The target was the archaeal protein GrpE.

Target sequence: MIKKVVKKHDKVKELTEDLQRVQAEFENYRKRVDKEKQEFCNYAKEDIIKTLLPVVDNFRLGFKHKANDEEFRKGVELIYAEFISILNNEGLKPIDALGQKFDPYKHEALLAEKSDKEENIVLEELQTGYTLKDKVIRPSRVKVSKK

Starting minibinder sequence: SAVDEELRRWRRIAKAYRRYARLFYDYLRRNGLGEEAERRMRRNERIIRKLERLIERFERYLQ

Here is the predicted structure of the unmutated complex.
Amino acid sequence: MIKKVVKKHDKVKELTEDLQRVQAEFENYRKRVDKEKQEFCNYAKEDIIKTLLPVVDNFRLGFKHKANDEEFRKGVELIYAEFISILNNEGLKPIDALGQKFDPYKHEALLAEKSDKEENIVLEELQTGYTLKDKVIRPSRVKVSKK
Amino acid sequence: SAVDEELRRWRRIAKAYRRYARLFYDYLRRNGLGEEAERRMRRNERIIRKLERLIERFERYLQ
């Protein structure tokens, strides 16, 4: 009786340790899967936001239609405010280009123009660039100074 | 849930762009630019459909 009880206790301890090991392995697996899922979500959001950048550009074109149609202008402003607030909450930010020194990581020079200013200064923003959570997802297209 | 709220926000973006597309179409039509209005509406509808498909893919992955 005593030897059988001790043998049964040793088996319970062995199975408990095995269960704890399996639980730890499952927890590690779950953490890895959660991390991979988060990374994919970030890429998917980036892809959606990149698709929206031409839409943001199209809103800007709507603002440039300066017809004396106040209903149109106010309508565009209200819709844009809702639209851009959602993107801003995801971390979308315009790149500040005008008046800055040209930075090839943030800017793309399409034109150069002779100027009194220091060489390689951004004179004009031709298309707004954007970062998403500090990653450049579209560079600013700019005109820069030259001597 | 947080996932559902996020998906509703992305769907609001698509709805906002649909409203803009209609507003711009109506503006162009009343200003005698009907051919341009039709061309821009077709382009905008393609963009909206692409956006909706991307949102649906995102939804399925989150589940």
């Amino acid at each position: 009786m005593i030897k059988k009880v001790v043998k049964k206790h040793d088996k319970v301890k062995e199975l408990t340790e095995d269960l704890q090991r399996v639980q730890a392995e499952f927890e590690n697996y779950r953490k890895r899967v959660d991390k991979e899922k988060q990374e994919f979500c970030n890429y998917a959001k980036e892809d959606i936001i990149k698709t929206l950048l031409p839409v943001v550009d199209n809103f800007r074109l709507g603002f440039k239609h300066k017809a004396n149609d106040e209903e149109f202008r106010k309508g565009v402003e209200l819709i844009y405010a809702e639209f851009i607030s959602i993107l801003n909450n995801e971390g979308l930010k315009p790149i500040d280009a005008l008046g800055q020194k040209f930075d090839p990581y943030k800017h793309e020079a399409l034109l150069a123009e002779k100027s009194d200013k220091e060489e390689n200064i951004v004179l004009e923003e031709l298309q707004t660039g954007y970062t998403l959570k500090d990653k450049v997802i579209r560079p600013s297209r700019v005109k820069v100074s030259k001597k | 849930s947080a996932v559902d709220e996020e998906l509703r926000r992305w769907r609001r973006i698509a709805k906002a762009y649909r409203r803009y597309a209609r507003l711009f179409y109506d503006y162009l039509r009343r200003n005698g630019l009907g051919e341009e209005a039709e061309r821009r509406m077709r382009r905008n509808e393609r963009i909206i459909r692409k956006l909706e498909r991307l949102i649906e893919r995102f939804e399925r992955y989150l589940q």

All structures and outcomes here were predicted by computation, and none was measured in an experiment.

## Mutant 1: I13->V/Y27->R

Both swaps fell in the binder's first helix, where I13 lay against target L52, F83, I86 and L87, and Y27 against target H65, A67, D69 and F72. Predicted affinity fell sharply relative to the starting design, which remained the parent. The mutant could not be placed reliably on GrpE. Either swap may have weakened a hydrophobic contact.

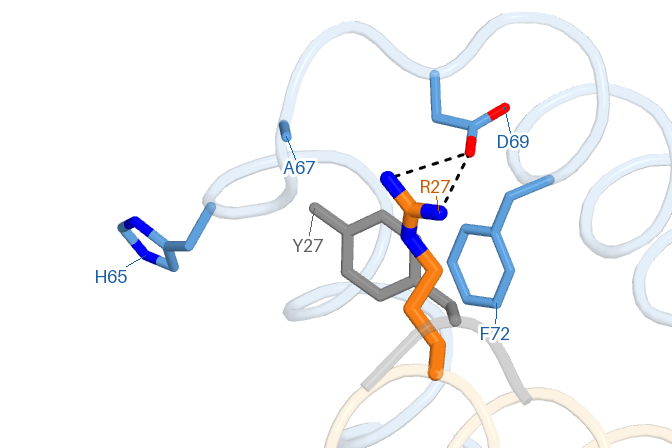
Y27->R is shown near target H65, A67, D69 and F72, with the old side chain gray, the new one orange and target residues blue. These views use one predicted model apiece and draw its polar contacts as dashes; the description keeps to bonds found in a majority of the models.

## Mutant 2: F58->V

In the binder's second helix, F58 covered target C41, A44, K45 and I48. With valine there, modelled binding was greatly diminished, and no dependable pose emerged. A short, branched side chain probably could not reach across this patch.

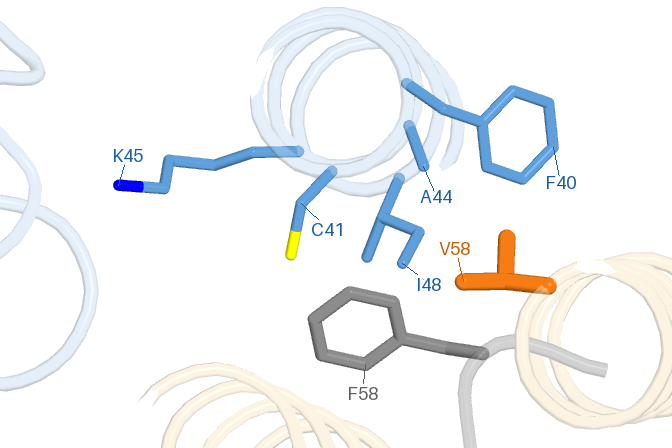
F58->V is shown with target F40, C41, A44, K45 and I48.

## Mutant 3: R9->W/F58->D

Binder R9, in the first helix, only grazed target I86 and E90, while F58 rested on the patch around target A44. In short, binding was likely much worse. The complex was too uncertain to interpret, though a short, charged aspartate seemed a poor substitute for the ring. The tryptophan's share could not be separated.

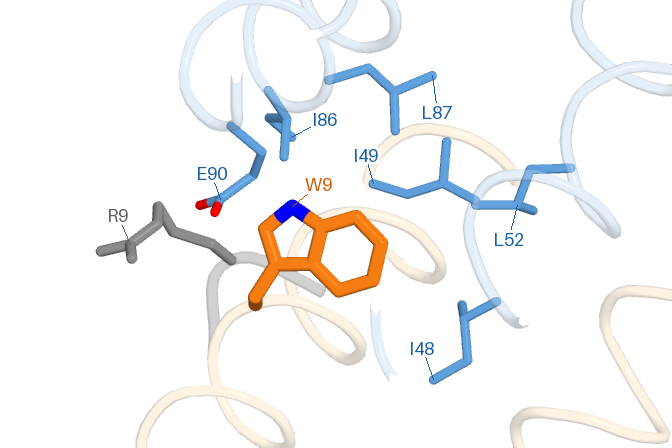
R9->W is shown with target residues including I86, L87 and E90.

## Mutant 4: Y20->I/Y27->L

Binder Y20, in the first helix, hydrogen-bonded to the backbone of target N58 and contacted N58, F59, V76 and I79. Binder Y27 lay farther along, by target F72. Together, these swaps were a large predicted setback and left the binding mode unresolved. Smaller aliphatic side chains may have failed to replace one or both broad rings.

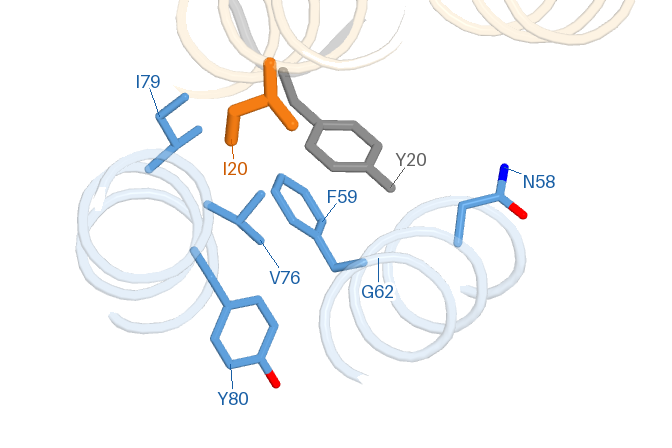
Y20->I is laid onto the parent's pose, near target N58, F59, V76 and I79.

## Mutant 5: R9->K

This swap kept the positive charge of binder R9, which had only skimmed target I86 and E90. The computed effect on binding was favorable, and the mutant became the parent.

K9 settled against target I86 and formed a salt bridge with E90, suggesting that lysine fitted this spot better than the bulkier arginine. Contacts also shifted elsewhere, including the loss of binder R57's salt bridge to target D47.

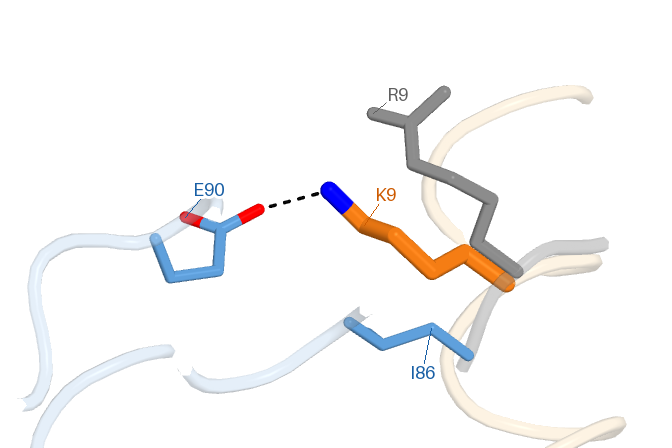
R9->K is shown with target I86 and E90.

## Mutant 6: Y17->E/L23->M

Along the binder's first helix, Y17 touched target V55 and hydrogen-bonded to N58, while L23 met target F72, G75 and V76. The mutant's predicted affinity decreased steeply, and it had no trustworthy pose. A carboxylate beside the target's nonpolar V55 was a plausible cause, although the methionine may have contributed.

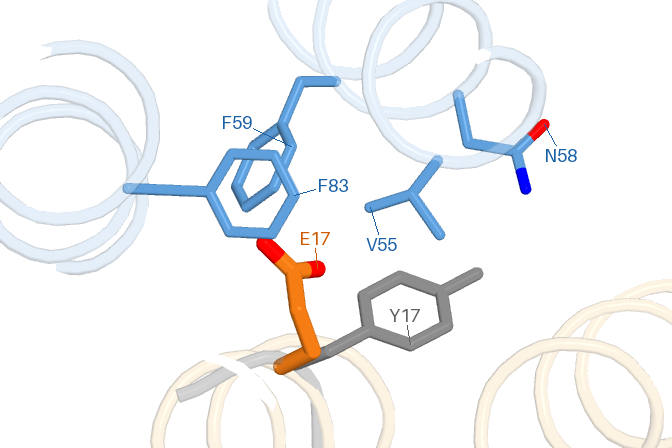
Y17->E is laid onto the parent's pose, near target V55, N58, F59 and F83.

## Mutant 7: F24->L/Y61->E

Binder F24, in the first helix, contacted target H65 and F72, and Y61, near the end of the second, contacted target K37 and F40. Modelled binding was enhanced, and both swaps were carried forward.

L24 kept only target F72 and E61 only target F40, while binder Y20 lost its hydrogen bond to the target backbone. These losses did not explain the gain, and neither swap could be credited alone.

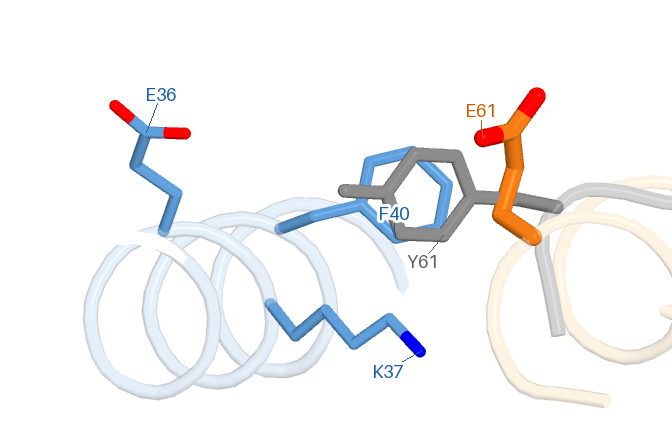
Y61->E is shown with target E36, K37 and F40.

## Mutant 8: L23->A

This swap trimmed the binder leucine that had lain across target F72, G75 and V76. The upshot was likely much worse binding. Alanine reached only target F72. Since glycine has no side chain, the surface at target G75 probably needed more bulk from the binder than a methyl group supplied.

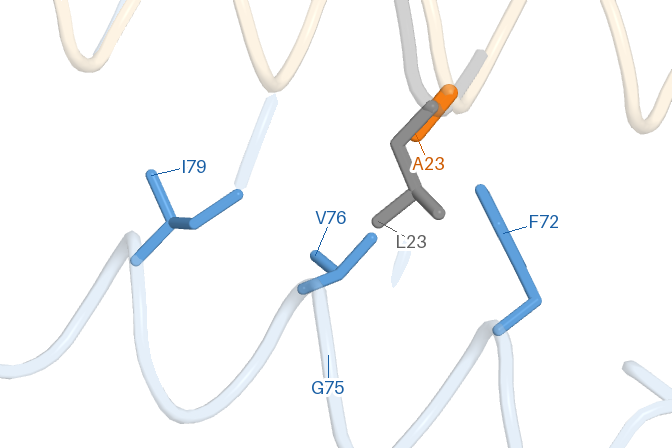
L23->A is shown with target F72, G75, V76 and I79.

## Mutant 9: K50->I

K50, in the binder's second helix, leaned on target T51. Introduced here, isoleucine was a major setback for predicted binding. It still touched T51, so the contacts offered no explanation. Lysine's charge or flexibility may have mattered.

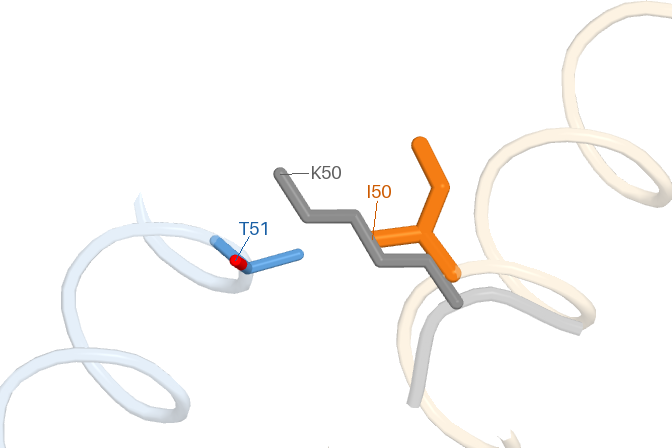
K50->I is shown with target T51.

## Mutant 10: A16->L/F58->M

Binder A16, in the first helix, scarcely reached target I79 and E82, and F58 now rested on target C41 and A44. The predicted effect was favorable, making this mutant the new parent.

L16 engaged target I79, E82 and F83, and M58 lay along target A44 and K45, although binder R19 lost its salt bridge to target E82. Leucine plausibly filled unused space while methionine preserved nonpolar reach, but neither was tested alone.

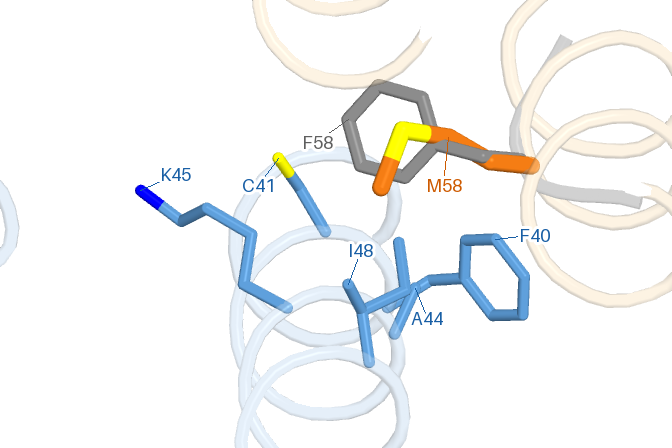
F58->M is shown with target F40, C41, A44, K45 and I48.

## Mutant 11: R30->V/N31->S

At the end of the binder's first helix, R30 formed a salt bridge with target D69, while N31 had no consistent partner. Computed affinity dropped far below the parent's, with no convincing placement on GrpE. Valine could not keep the charge pair, a possible cause, though the serine might also have disturbed the helix end.

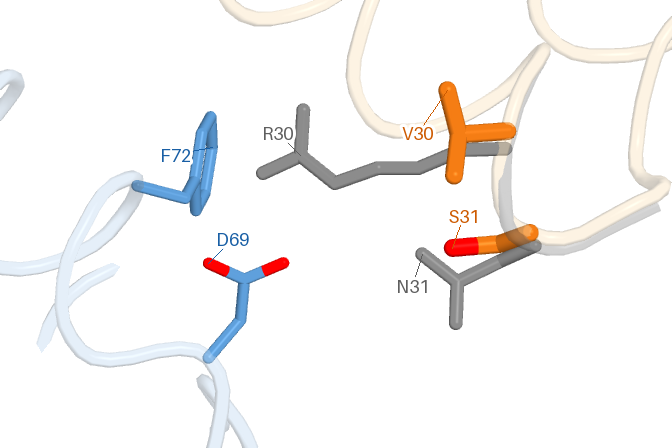
R30->V/N31->S is laid onto the parent's pose, near target D69 and F72.

## Mutant 12: L16->M/R30->K

Binder L16 sat against target I79, E82 and F83, and R30 paired with target D69. With these two conservative swaps, predicted binding was diminished.

K30 kept the salt bridge, but M16 retained only target E82, and binder L23 also lost target I79. That pointed toward poorer hydrophobic packing, without excluding a cost from the lysine.

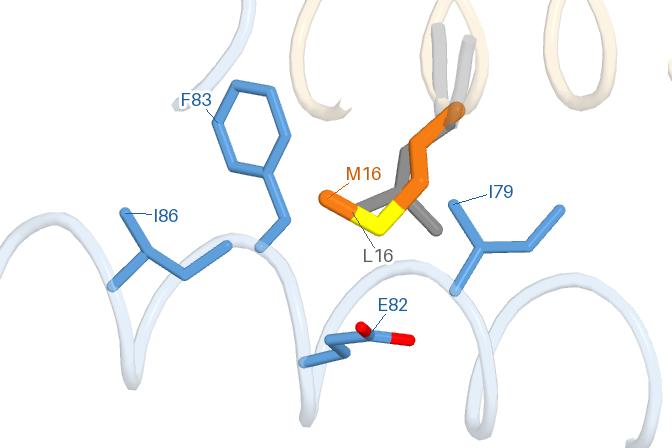
L16->M is shown with target I79, E82, F83 and I86.

## Mutant 13: L23->V/L51->H

Binder L23 contacted target F72, G75 and I79, and L51, in the second helix, touched target I48. In brief, binding was likely unchanged, and the parent was kept.

V23 held target F72 and G75 and exchanged I79 for V76, while H51 met target L52. Binder R30 gained a salt bridge to target E71. Valine apparently supplied enough bulk where alanine had not, though the other shifts may have compensated.

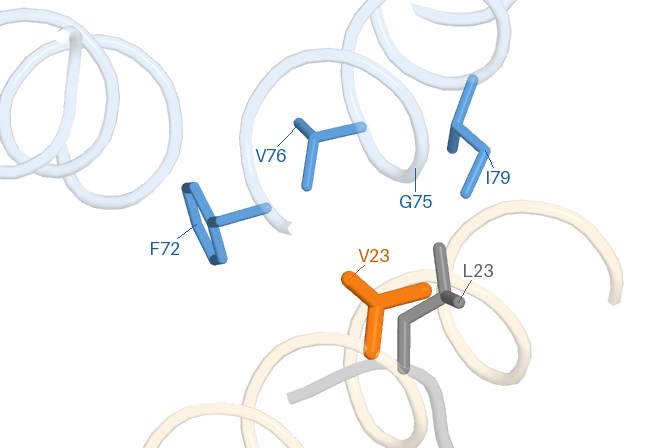
L23->V is shown with target F72, G75, V76 and I79.

## Mutant 14: L23->V/M58->R

The same swap of binder L23, beside target F72, G75 and I79, was paired with one at M58, which touched target A44 and K45. In this binder, the combination was a severe setback for modelled binding.

V23 kept only target F72. R58 contacted target A44 and I48 and formed a salt bridge with D47, but binder E6 lost its own to target K45. Since V23 had been tolerated in another pairing, suspicion fell on putting a charge into a largely nonpolar patch.

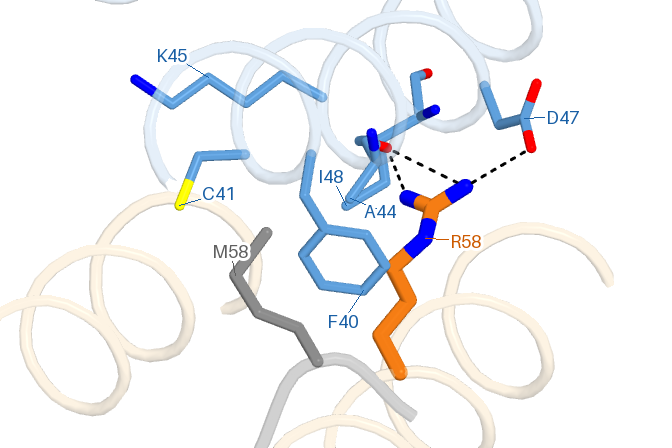
M58->R is shown with target residues including A44, K45, D47 and I48.

## Mutant 15: Y17->V/I55->Y

Binder Y17 rested on target V55, and I55, in the second helix, brushed target I48. The computed effect was essentially null, and neither swap was retained.

V17 still reached target V55, whereas binder Y55 made no lasting contact with GrpE. Position 17 therefore seemed to need some nonpolar surface, but not necessarily a ring.

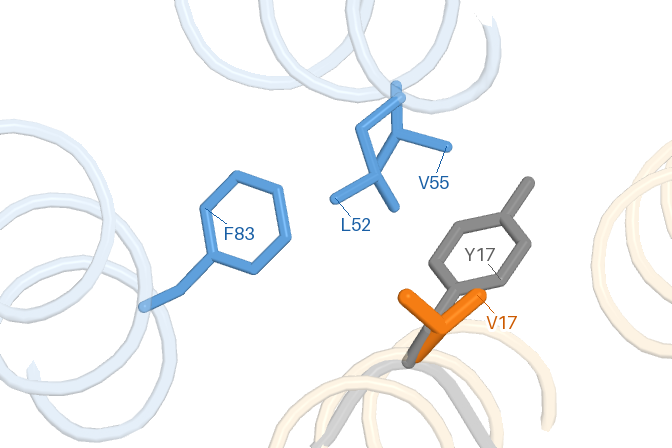
Y17->V is shown with target L52, V55 and F83.

## Mutant 16: E6->H/L23->K

Early in the binder's first helix, E6 touched target C41 and formed a salt bridge with K45, close to the like charge of E90. Binder L23 covered target F72, G75 and I79. Predicted affinity decreased greatly.

H6 kept only target C41, while K23 retained the leucine's neighbours. Burying lysine's charge among them could have been costly, as could losing the salt bridge.

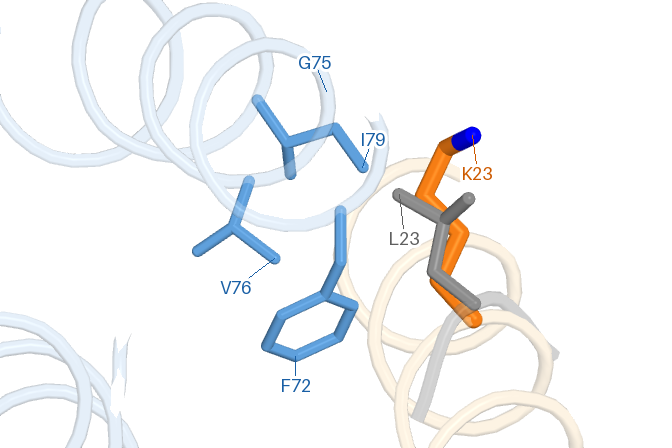
L23->K is shown with target F72, G75, V76 and I79.

## Mutant 17: E6->V/L54->R

Binder E6 paired with target K45, and L54, in the second helix, lay against target D47 and I48. Modelled binding was diminished in this mutant.

V6 had no stable target contact. R54 kept the leucine's partners and added a salt bridge to target D47 and a hydrogen bond to T51. These bonds apparently did not repay the loss of the glutamate, the hydrophobic leucine, or both.

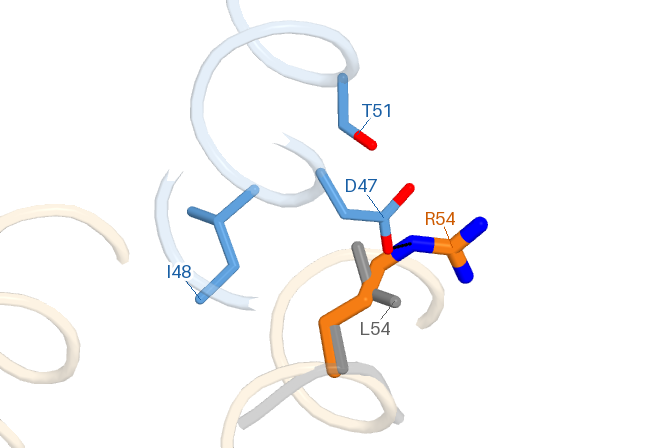
L54->R is shown with target D47, I48 and T51.

## Mutant 18: E5->D/E61->Y

Binder E5, in the first helix, had no regular contact with GrpE, and E61 touched target F40. The likely result was no change in binding, so the parent stayed.

D5 remained unengaged, and the restored tyrosine regained target K37 alongside F40. Position 61 thus appeared tolerant, hinting that the glutamate had not driven the earlier gain from F24->L/Y61->E.

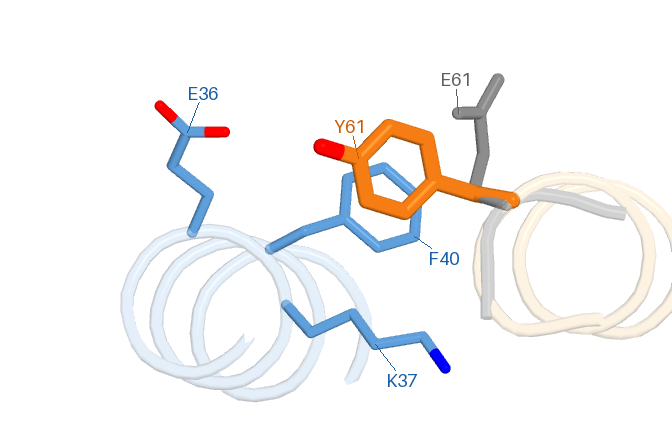
E61->Y is shown with target E36, K37 and F40.

## Mutant 19: Y20->L

Binder Y20 nestled against target F59, V76 and I79. Introduced alone, leucine was a large setback for predicted binding.

It touched the same residues, while binder L23 gained target V76 and binder I47 lost target V55. Those modest shifts hardly explained the drop. As with the earlier mutant carrying isoleucine here, an aliphatic side chain may have filled the site less well than tyrosine.

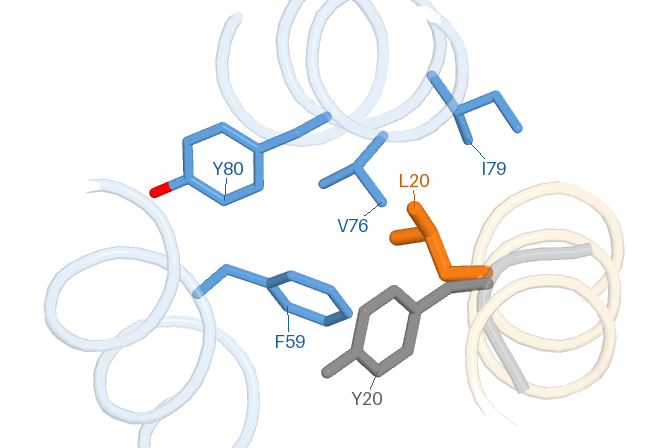
Y20->L is shown with target F59, V76, I79 and Y80.

## The best design and what GrpE favored

The best design was mutant 10, which carried R9->K/A16->L/F24->L/F58->M/Y61->E. Its predicted binding ranked far above that of the starting design, and its interface was modelled with confidence.

Final sequence: SAVDEELRKWRRIAKLYRRYARLLYDYLRRNGLGEEAERRMRRNERIIRKLERLIERMERELQ

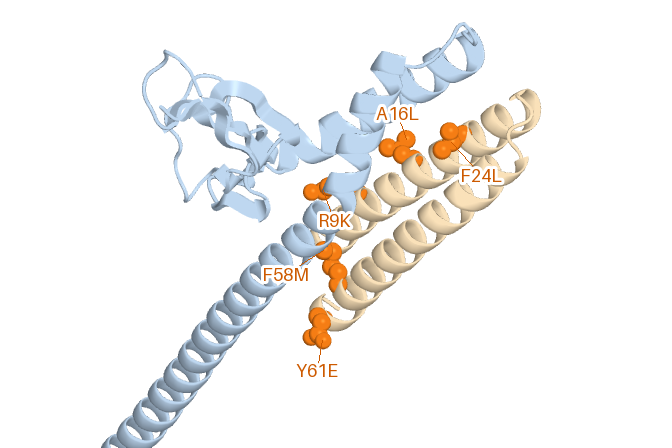
The final complex is shown with the target pale blue, the binder pale orange and side chains that differ from the start as orange spheres.

The predictions favored a hydrophobic stripe along the binder's first helix. The clearest preferences were for tyrosine at 20, against target F59, V76 and I79, and a nonpolar residue larger than alanine at 23, over target F72 and G75. Support for binder I13, L16 and Y27 came only from paired swaps, and W10 was well packed but never varied. On the second helix, position 58 suited a long nonpolar side chain, methionine or phenylalanine, against target A44.

Around this core, the predictions favored lysine at binder position 9, opposite target E90, and keeping binder K50. Less directly, they supported glutamate at 6, facing target K45, and a positive charge at 30, facing target D69. Binder positions 5, 51, 55 and 61 appeared more forgiving. The changes to avoid were cutting back too far at 20, 23 or 58 and, on the evidence of paired swaps, placing charges at 17, 23 or 58. Neither mutant that gained a salt bridge to target D47 improved predicted binding.